Our target is the ribosome-associated translation inhibitor RaiA from Bacteroidota, or possibly one domain of it: MRIIIETPDFKASPSLKTFIESKVAKLEKLHKGIISAEITLEIDVKKTKEVIRCTLILNIPGKDEYVKASSSIFEDAILKAVEAAQRRLRIRKTQTLLDRKKGVKVKSR

We start from this 71-residue minibinder: MREGERVLRSFPINEDGSIRAVLAEKDGEYRLYIVDGNVASGSPVPEDKIEEGIEEYKEQAREYLRMKEAQ

Predicted complex (target, then binder):
């Protein structure tokens, strides 16, 4: 799985990059077919305060997964986005198991 | 790299070339990356700042390598 970290408004510290990598790498445990994970961290000013937006795109054969999260703290925004992606992947895994029980072939012929 | 992104220039930092500074382009937008194996980290760069940005990213990639080797 390739990991792309995008920070258009700032330069991410090495420790932040390591944190992102460690949390995002866990997603591969839930789905072996993930080709890449794209994380974008943006600083957005809403009203009078900074809001960190974390957008996470999982490129997966058949259908990509797309999640967003926000927080005033970088690590929290990343964790929220990763947790949302985990929920998406668990739903996807459950659907695959149901299709196999019914005899439906989802990924190959 | 991001889907549809093309590498314009690539500068190896270590002996085996696993750590690189990379200039990439997609849809007329330029980005600089530090690449280490399957991980790329970077930001947009204005076209008029590309050469300055390349030198900055090479230095950042050397610092990253030094940190990694100190483990």
């Amino acid at each position: 799985m390739r990991i792309i970290i995008e920070t258009p408004d700032f330069k991410a510290s090495p420790s932040l990059k390591t944190f992102i990598e460690s949390k995002v790498a866990k997603l591969e445990k839930l789905h072996k077919g993930i080709i890449s994970a794209e994380i974008t961290l943006e600083i957005d000013v809403k009203k009078t305060k900074e809001v960190i937006r974390c957008t996470l795109i999982l490129n997966i054969p058949g259908k990509d997964e797309y999640v967003k999260a926000s927080s005033s703290i970088f690590e929290d925004a990343i964790l929220k986005a990763v947790e949302a992606a985990q929920r998406r992947l668990r739903i996807r895994k459950t659907q695959t198991l149901l299709d196999r029980k019914k005899g439906v072939k989802v990924k190959s012929r | 790299m991001r889907e549809g992104e093309r590498v314009l220039r690539s500068f190896p930092i270590n002996e085996d070339g696993s750590i690189r500074a990379v200039l990439a382009e997609k849809d007329g937008e330029y980005r600089l990356y530090i690449v280490d194996g399957n991980v790329a980290s970077g930001s947009p760069v204005p076209e008029d700042k590309i050469e300055e940005g390349i030198e900055e990213y090479k230095e950042q990639a050397r610092e990253y390598l030094r940190m990694k080797e100190a483990q």

The binder's fourth strand lies along the target's first, with backbone hydrogen bonds running from binder Asn38, Ala40 and Gly42 to target Ile3, Ile5 and Thr7. Binder Arg31 and Tyr33 reach target Glu6, while the binder's helix rests against target Lys11 and Pro14. All the structures and effects we discuss come from prediction, and real binding may differ.

Each variant is compared with the parent sequence, our best design up to that point.

## Position 38

We begin with asparagine 38 to phenylalanine. This loop residue hydrogen-bonds to the backbone of target Met1 and Ile3. With this replacement, the binder is predicted to bind far less strongly, and we discard it. No reliable complex emerges, perhaps because an aromatic ring cannot supply the amide's hydrogen bond at the end of the paired strands.

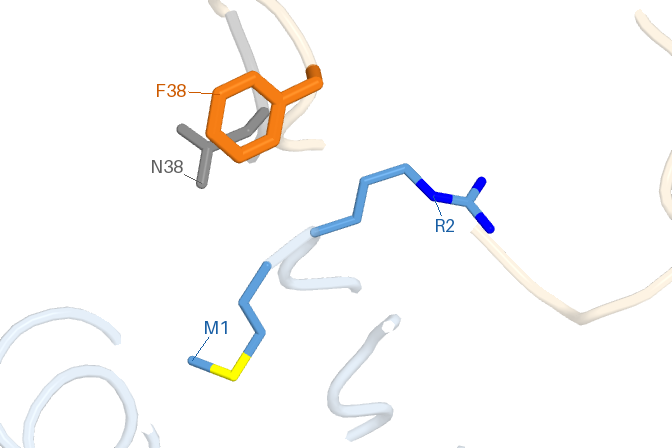
Asparagine 38 to phenylalanine, overlaid on the parent's pose near target Met1 and Arg2, with the old side chain gray, the new one orange and target residues blue. Dashes in these pictures mark polar contacts in a single prediction; the discussion ignores those that don't recur across predictions.

## Positions 43 and 67

Next come serine 43 to glutamine and methionine 67 to alanine, together. The strand serine hydrogen-bonds to target Thr7's backbone, and the helix methionine touches target Pro14. Given this pair, the binder is expected to bind much better, and both enter the parent sequence.

Gln43 bonds to the backbone of target Thr7 and Phe10, Ala67 still meets Pro14, and binder Glu63 gains a salt bridge to target Lys11. Longer reach at 43 or less bulk at 67 could be responsible, but we cannot separate them.

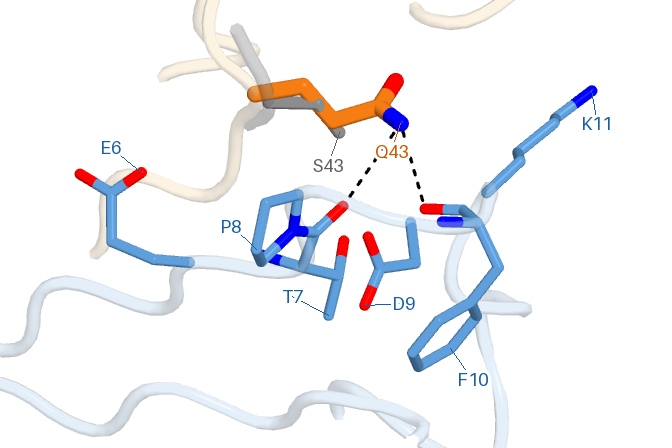
Serine 43 to glutamine, beside target Glu6 through Lys11.

## Position 60

Now take glutamine 60 to leucine, in the helix, where glutamine lies against target Lys11. This seems to help predicted binding, so we keep it.

Leucine also rests on Lys11, and binder Glu56 takes over the salt bridge from Glu63. Gln43 loses its hydrogen bonds, so the improved design apparently does without them. Leucine's hydrocarbon may suit the nonpolar stem of lysine better than glutamine does.

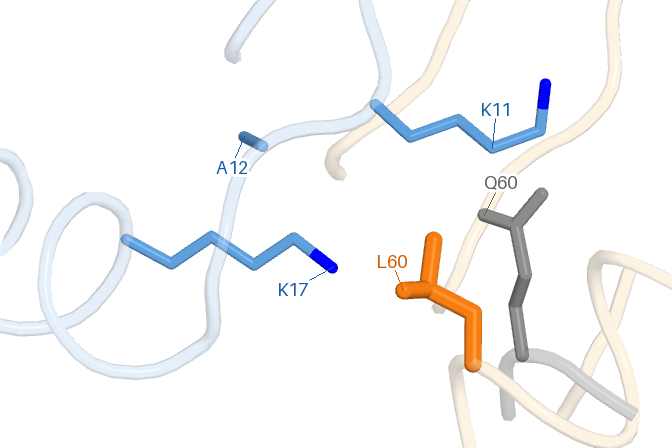
Glutamine 60 to leucine, with target Lys11, Ala12 and Lys17.

## Position 2

Consider arginine 2 to threonine. In the parent sequence, this loop arginine forms salt bridges with target Glu6 and Glu38. The edited binder is predicted to bind far more weakly, and arginine stays. The model cannot place the variant with confidence, plausibly because short, neutral threonine offers this acidic patch neither reach nor charge.

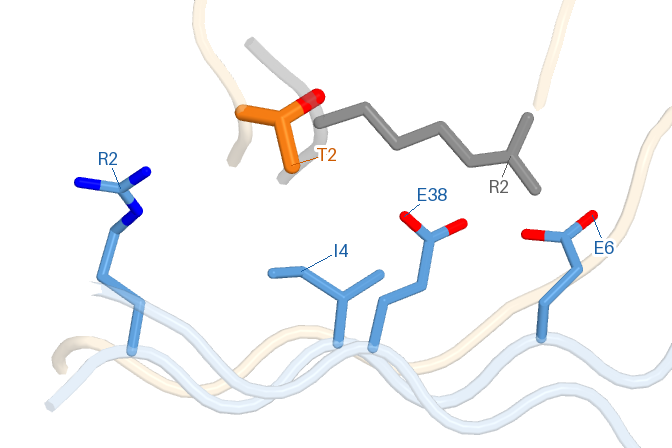
Arginine 2 to threonine, overlaid on the parent's pose near target Arg2, Ile4, Glu6 and Glu38.

## Position 44

In the fourth strand, we try proline 44 to aspartate. The proline sits against target Pro8. Given aspartate, the binder is expected to bind worse, so we retain proline.

Asp44 only grazes Pro8, and binder Arg2 loses its salt bridges, although Gln43 regains its bond to target Thr7. A negative charge may be unwelcome so near target Glu6.

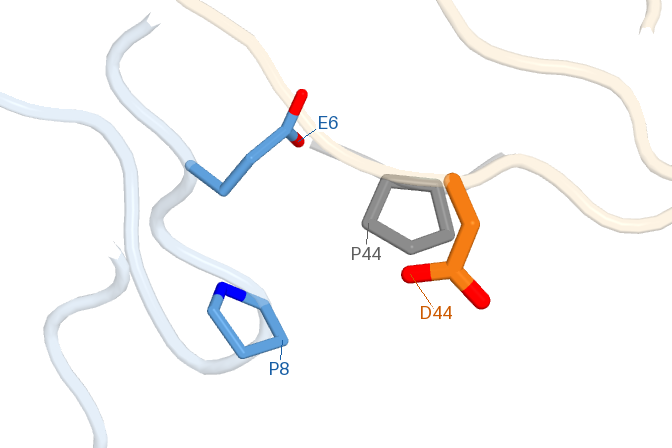
Proline 44 to aspartate, with target Glu6 and Pro8.

## Position 18

Serine 18 to threonine alters a loop residue with no lasting target contact. It seems not to matter for predicted binding, and the parent sequence stands. Threonine also stays clear of the target, presumably leaving its extra methyl group nothing to do.

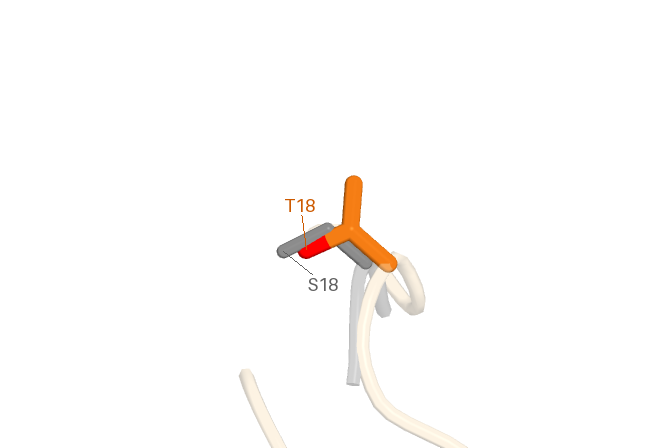
Serine 18 to threonine, with no target residue near enough to show.

## Position 41

Back in the fourth strand, we have serine 41 to isoleucine. The serine touches target Ile5 and Lys17. So edited, the binder is predicted to bind more strongly, and isoleucine joins the parent sequence.

Ile41 keeps those neighbors and adds target Ala12. Binder Asp36 and Val39 now engage target Lys17, and Pro44 meets target Glu6, while Arg2 leaves Glu38. A branched hydrophobic side chain probably fills the space between the target's strand and helix better than serine.

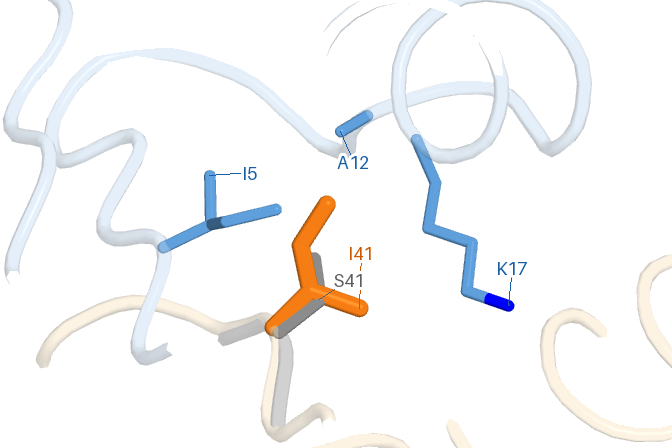
Serine 41 to isoleucine, among target Ile5, Ala12 and Lys17.

## Positions 39 and 43

Here we combine valine 39 to isoleucine with glutamine 43 to glycine. The valine nestles against target Ile3, Lys17 and Glu21, while the glutamine just brushes the stretch from Glu6 to Lys11. With both, the binder is expected to bind much worse, and neither is kept.

No dependable binding arrangement appears. Isoleucine might crowd its site, or glycine might loosen the strand, but this variant cannot tell us which.

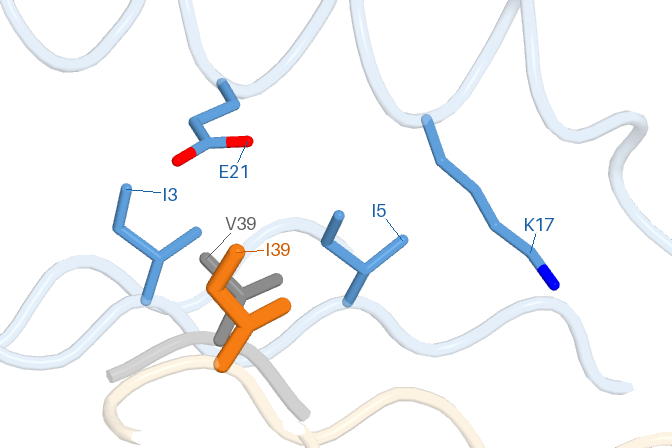
Valine 39 to isoleucine, with target Ile3, Ile5, Lys17 and Glu21.

## Position 6

Arginine 6 to glutamate reverses a charge in the binder's first strand, at a residue with no persistent target contact. Predicted binding seems indifferent, and we leave arginine in place. Glutamate makes no steady contact either, so the position is probably too remote for charge to matter.

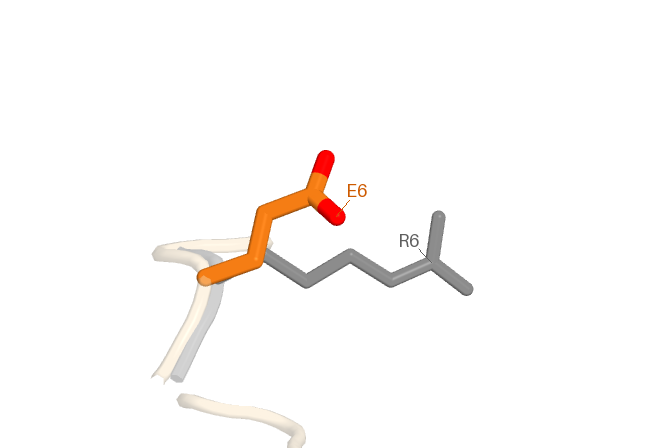
Arginine 6 to glutamate, with no target residue close enough to draw.

## Position 2 again

We turn to arginine 2 to lysine, with the arginine now forming a salt bridge to target Glu6. This variant is predicted to bind about as strongly, so the parent sequence is unchanged.

Lysine preserves the bridge, and binder Arg31 adds packing against Glu6. Set beside threonine, this suggests that a long, positive side chain is what counts.

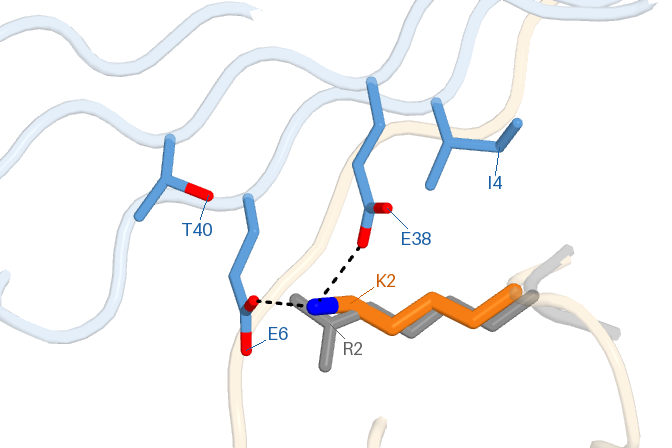
Arginine 2 to lysine, near target Ile4, Glu6, Glu38 and Thr40.

## Position 42

Now for glycine 42 to glutamine. This glycine pairs its backbone with target Ile5 and Thr7. Given glutamine, the binder is expected to bind far worse, and we keep glycine. The model finds no convincing complex, perhaps because the paired strands leave little room for a side chain here.

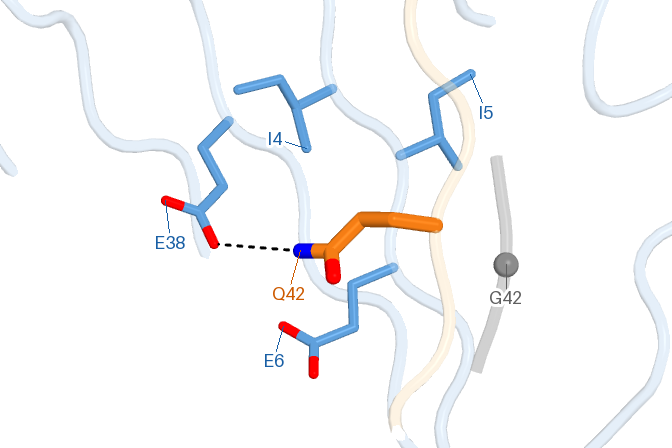
Glycine 42 to glutamine, beside target Ile4, Ile5, Glu6 and Glu38.

## Position 43 on its own

Our next replacement is glutamine 43 to aspartate. The glutamine only skims target Glu6, Thr7, Pro8, Phe10 and Lys11. The change seems to hurt predicted binding badly, and we drop it.

The binder's placement becomes uncertain, which the loss of such light contacts hardly explains. Since serine and glutamine both allow a complex, repulsion from nearby target Glu6 and Asp9 is a reasonable guess.

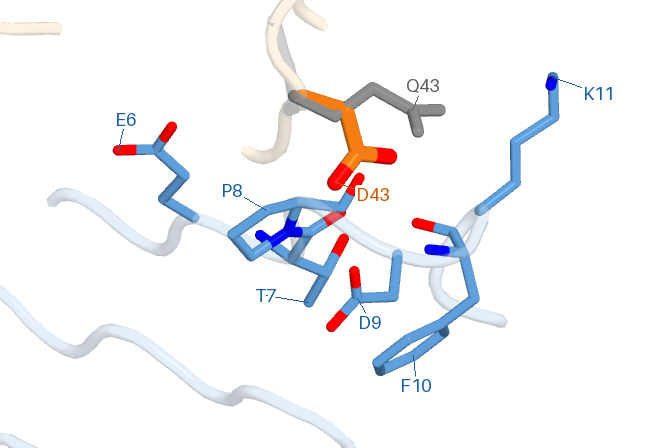
Glutamine 43 to aspartate, overlaid on the parent's pose beside target Glu6 through Lys11.

## Position 44 again

With proline 44 to asparagine, we replace a ring that now touches target Glu6 and Pro8. The resulting binder is predicted to bind about equally well, and proline remains.

Asn44 holds no steady contact, but binder Tyr33 engages target Glu6, and Arg2 switches from Glu6 to Glu38. Proline's packing therefore looks dispensable, and aspartate's earlier penalty may well have come from charge.

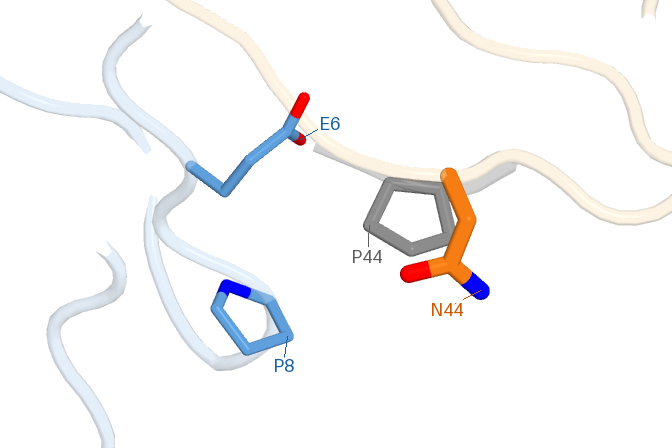
Proline 44 to asparagine, near target Glu6 and Pro8.

## Position 64

In the helix, we try tyrosine 64 to histidine. Tyrosine hydrogen-bonds to the backbone of target Ala12 and Ser13, and lies against Ser13, Pro14 and Lys17. Given histidine, the binder is expected to bind much the same, so tyrosine stays.

His64 gives up Ser13 but keeps the other contacts. A smaller ring that can still hydrogen-bond appears sufficient.

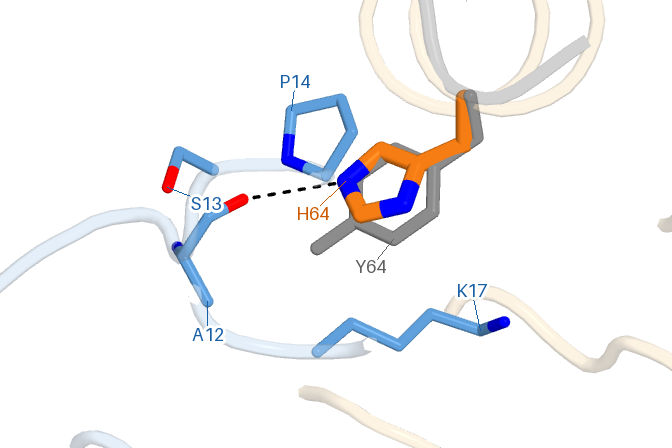
Tyrosine 64 to histidine, with target Ala12, Ser13, Pro14 and Lys17.

## Position 60 again

Leucine 60 to arginine changes a residue resting on target Lys11. It seems to make little difference to predicted binding, and we keep leucine.

Arginine also lies along Lys11, despite their like charges, perhaps using its long stem much as leucine uses its hydrocarbon. Elsewhere, contacts shuffle: binder Arg2 regains target Glu38, for instance, while Gly42 loses its bond to target Thr7.

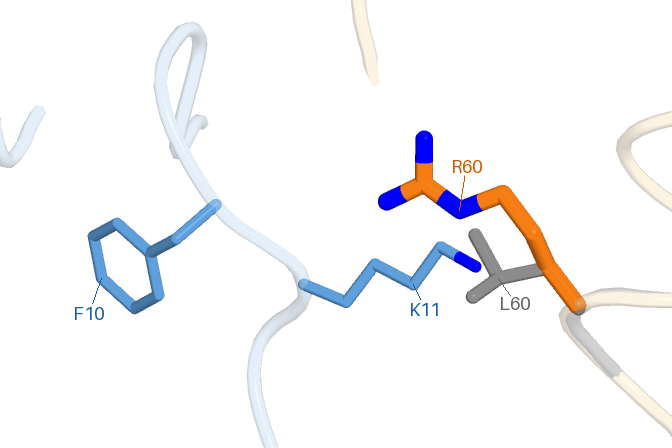
Leucine 60 to arginine, with the parent overlaid on the variant's pose near target Phe10 and Lys11.

## Position 43 again

Consider glutamine 43 to glutamate, where the amide lightly touches the target between Glu6 and Lys11. With this replacement, the binder is predicted to bind far less strongly, and glutamine stays.

No trustworthy complex forms. Glutamate is nearly glutamine's shape, so this result, together with aspartate's, points to negative charge as the likely problem.

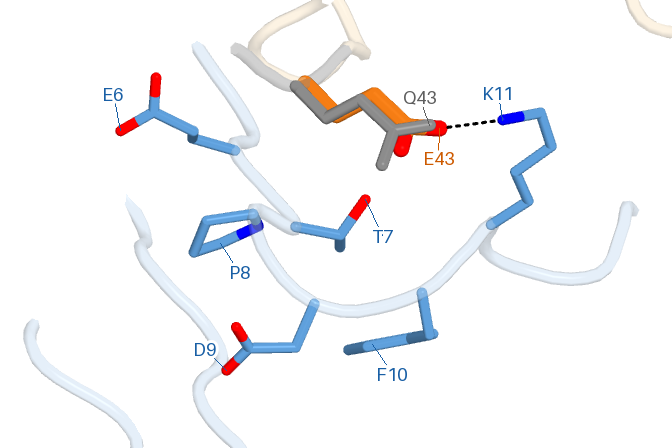
Glutamine 43 to glutamate, beside target Glu6 through Lys11.

## What the target wants

Our best design carries serine 41 to isoleucine, serine 43 to glutamine, glutamine 60 to leucine and methionine 67 to alanine. It has a confidently modelled interface and is predicted to bind far better than the start: MREGERVLRSFPINEDGSIRAVLAEKDGEYRLYIVDGNVAIGQPVPEDKIEEGIEEYKELAREYLRAKEAQ

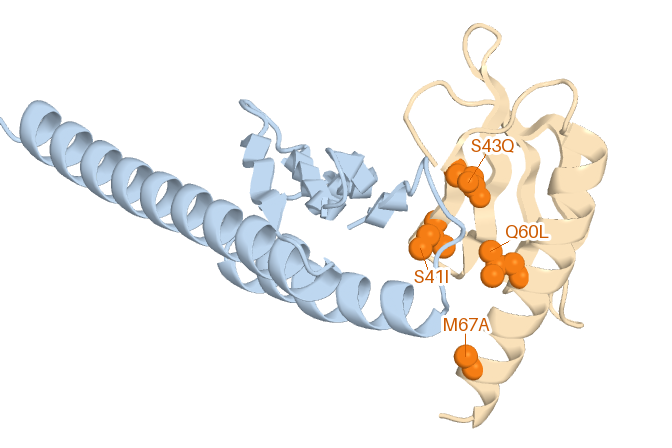
The final complex, with the target pale blue, the binder pale orange and side chains that differ from the start as orange spheres.

The predictions favor a binder that pairs with the target's first strand through Asn38, Ala40 and Gly42, with Val39 and hydrophobic Ile41 tucked between that strand and the target's helix. They favor arginine or lysine at binder position 2, joining Arg31 against target Glu6. In the best design, binder Asp36 and Glu56 balance target Lys17 and Lys11.

Along the binder's helix, leucine or arginine suits position 60 and tyrosine or histidine suits 64, while Ala67 has support only in combination with Gln43. Binder positions 6 and 18 appear tolerant.

The predictions argue against phenylalanine at binder position 38, threonine at 2, glutamine at 42, and Ile39 combined with Gly43. They also favor keeping 43 and 44 neutral, avoiding negative charge beside the target's Glu6 and Asp9.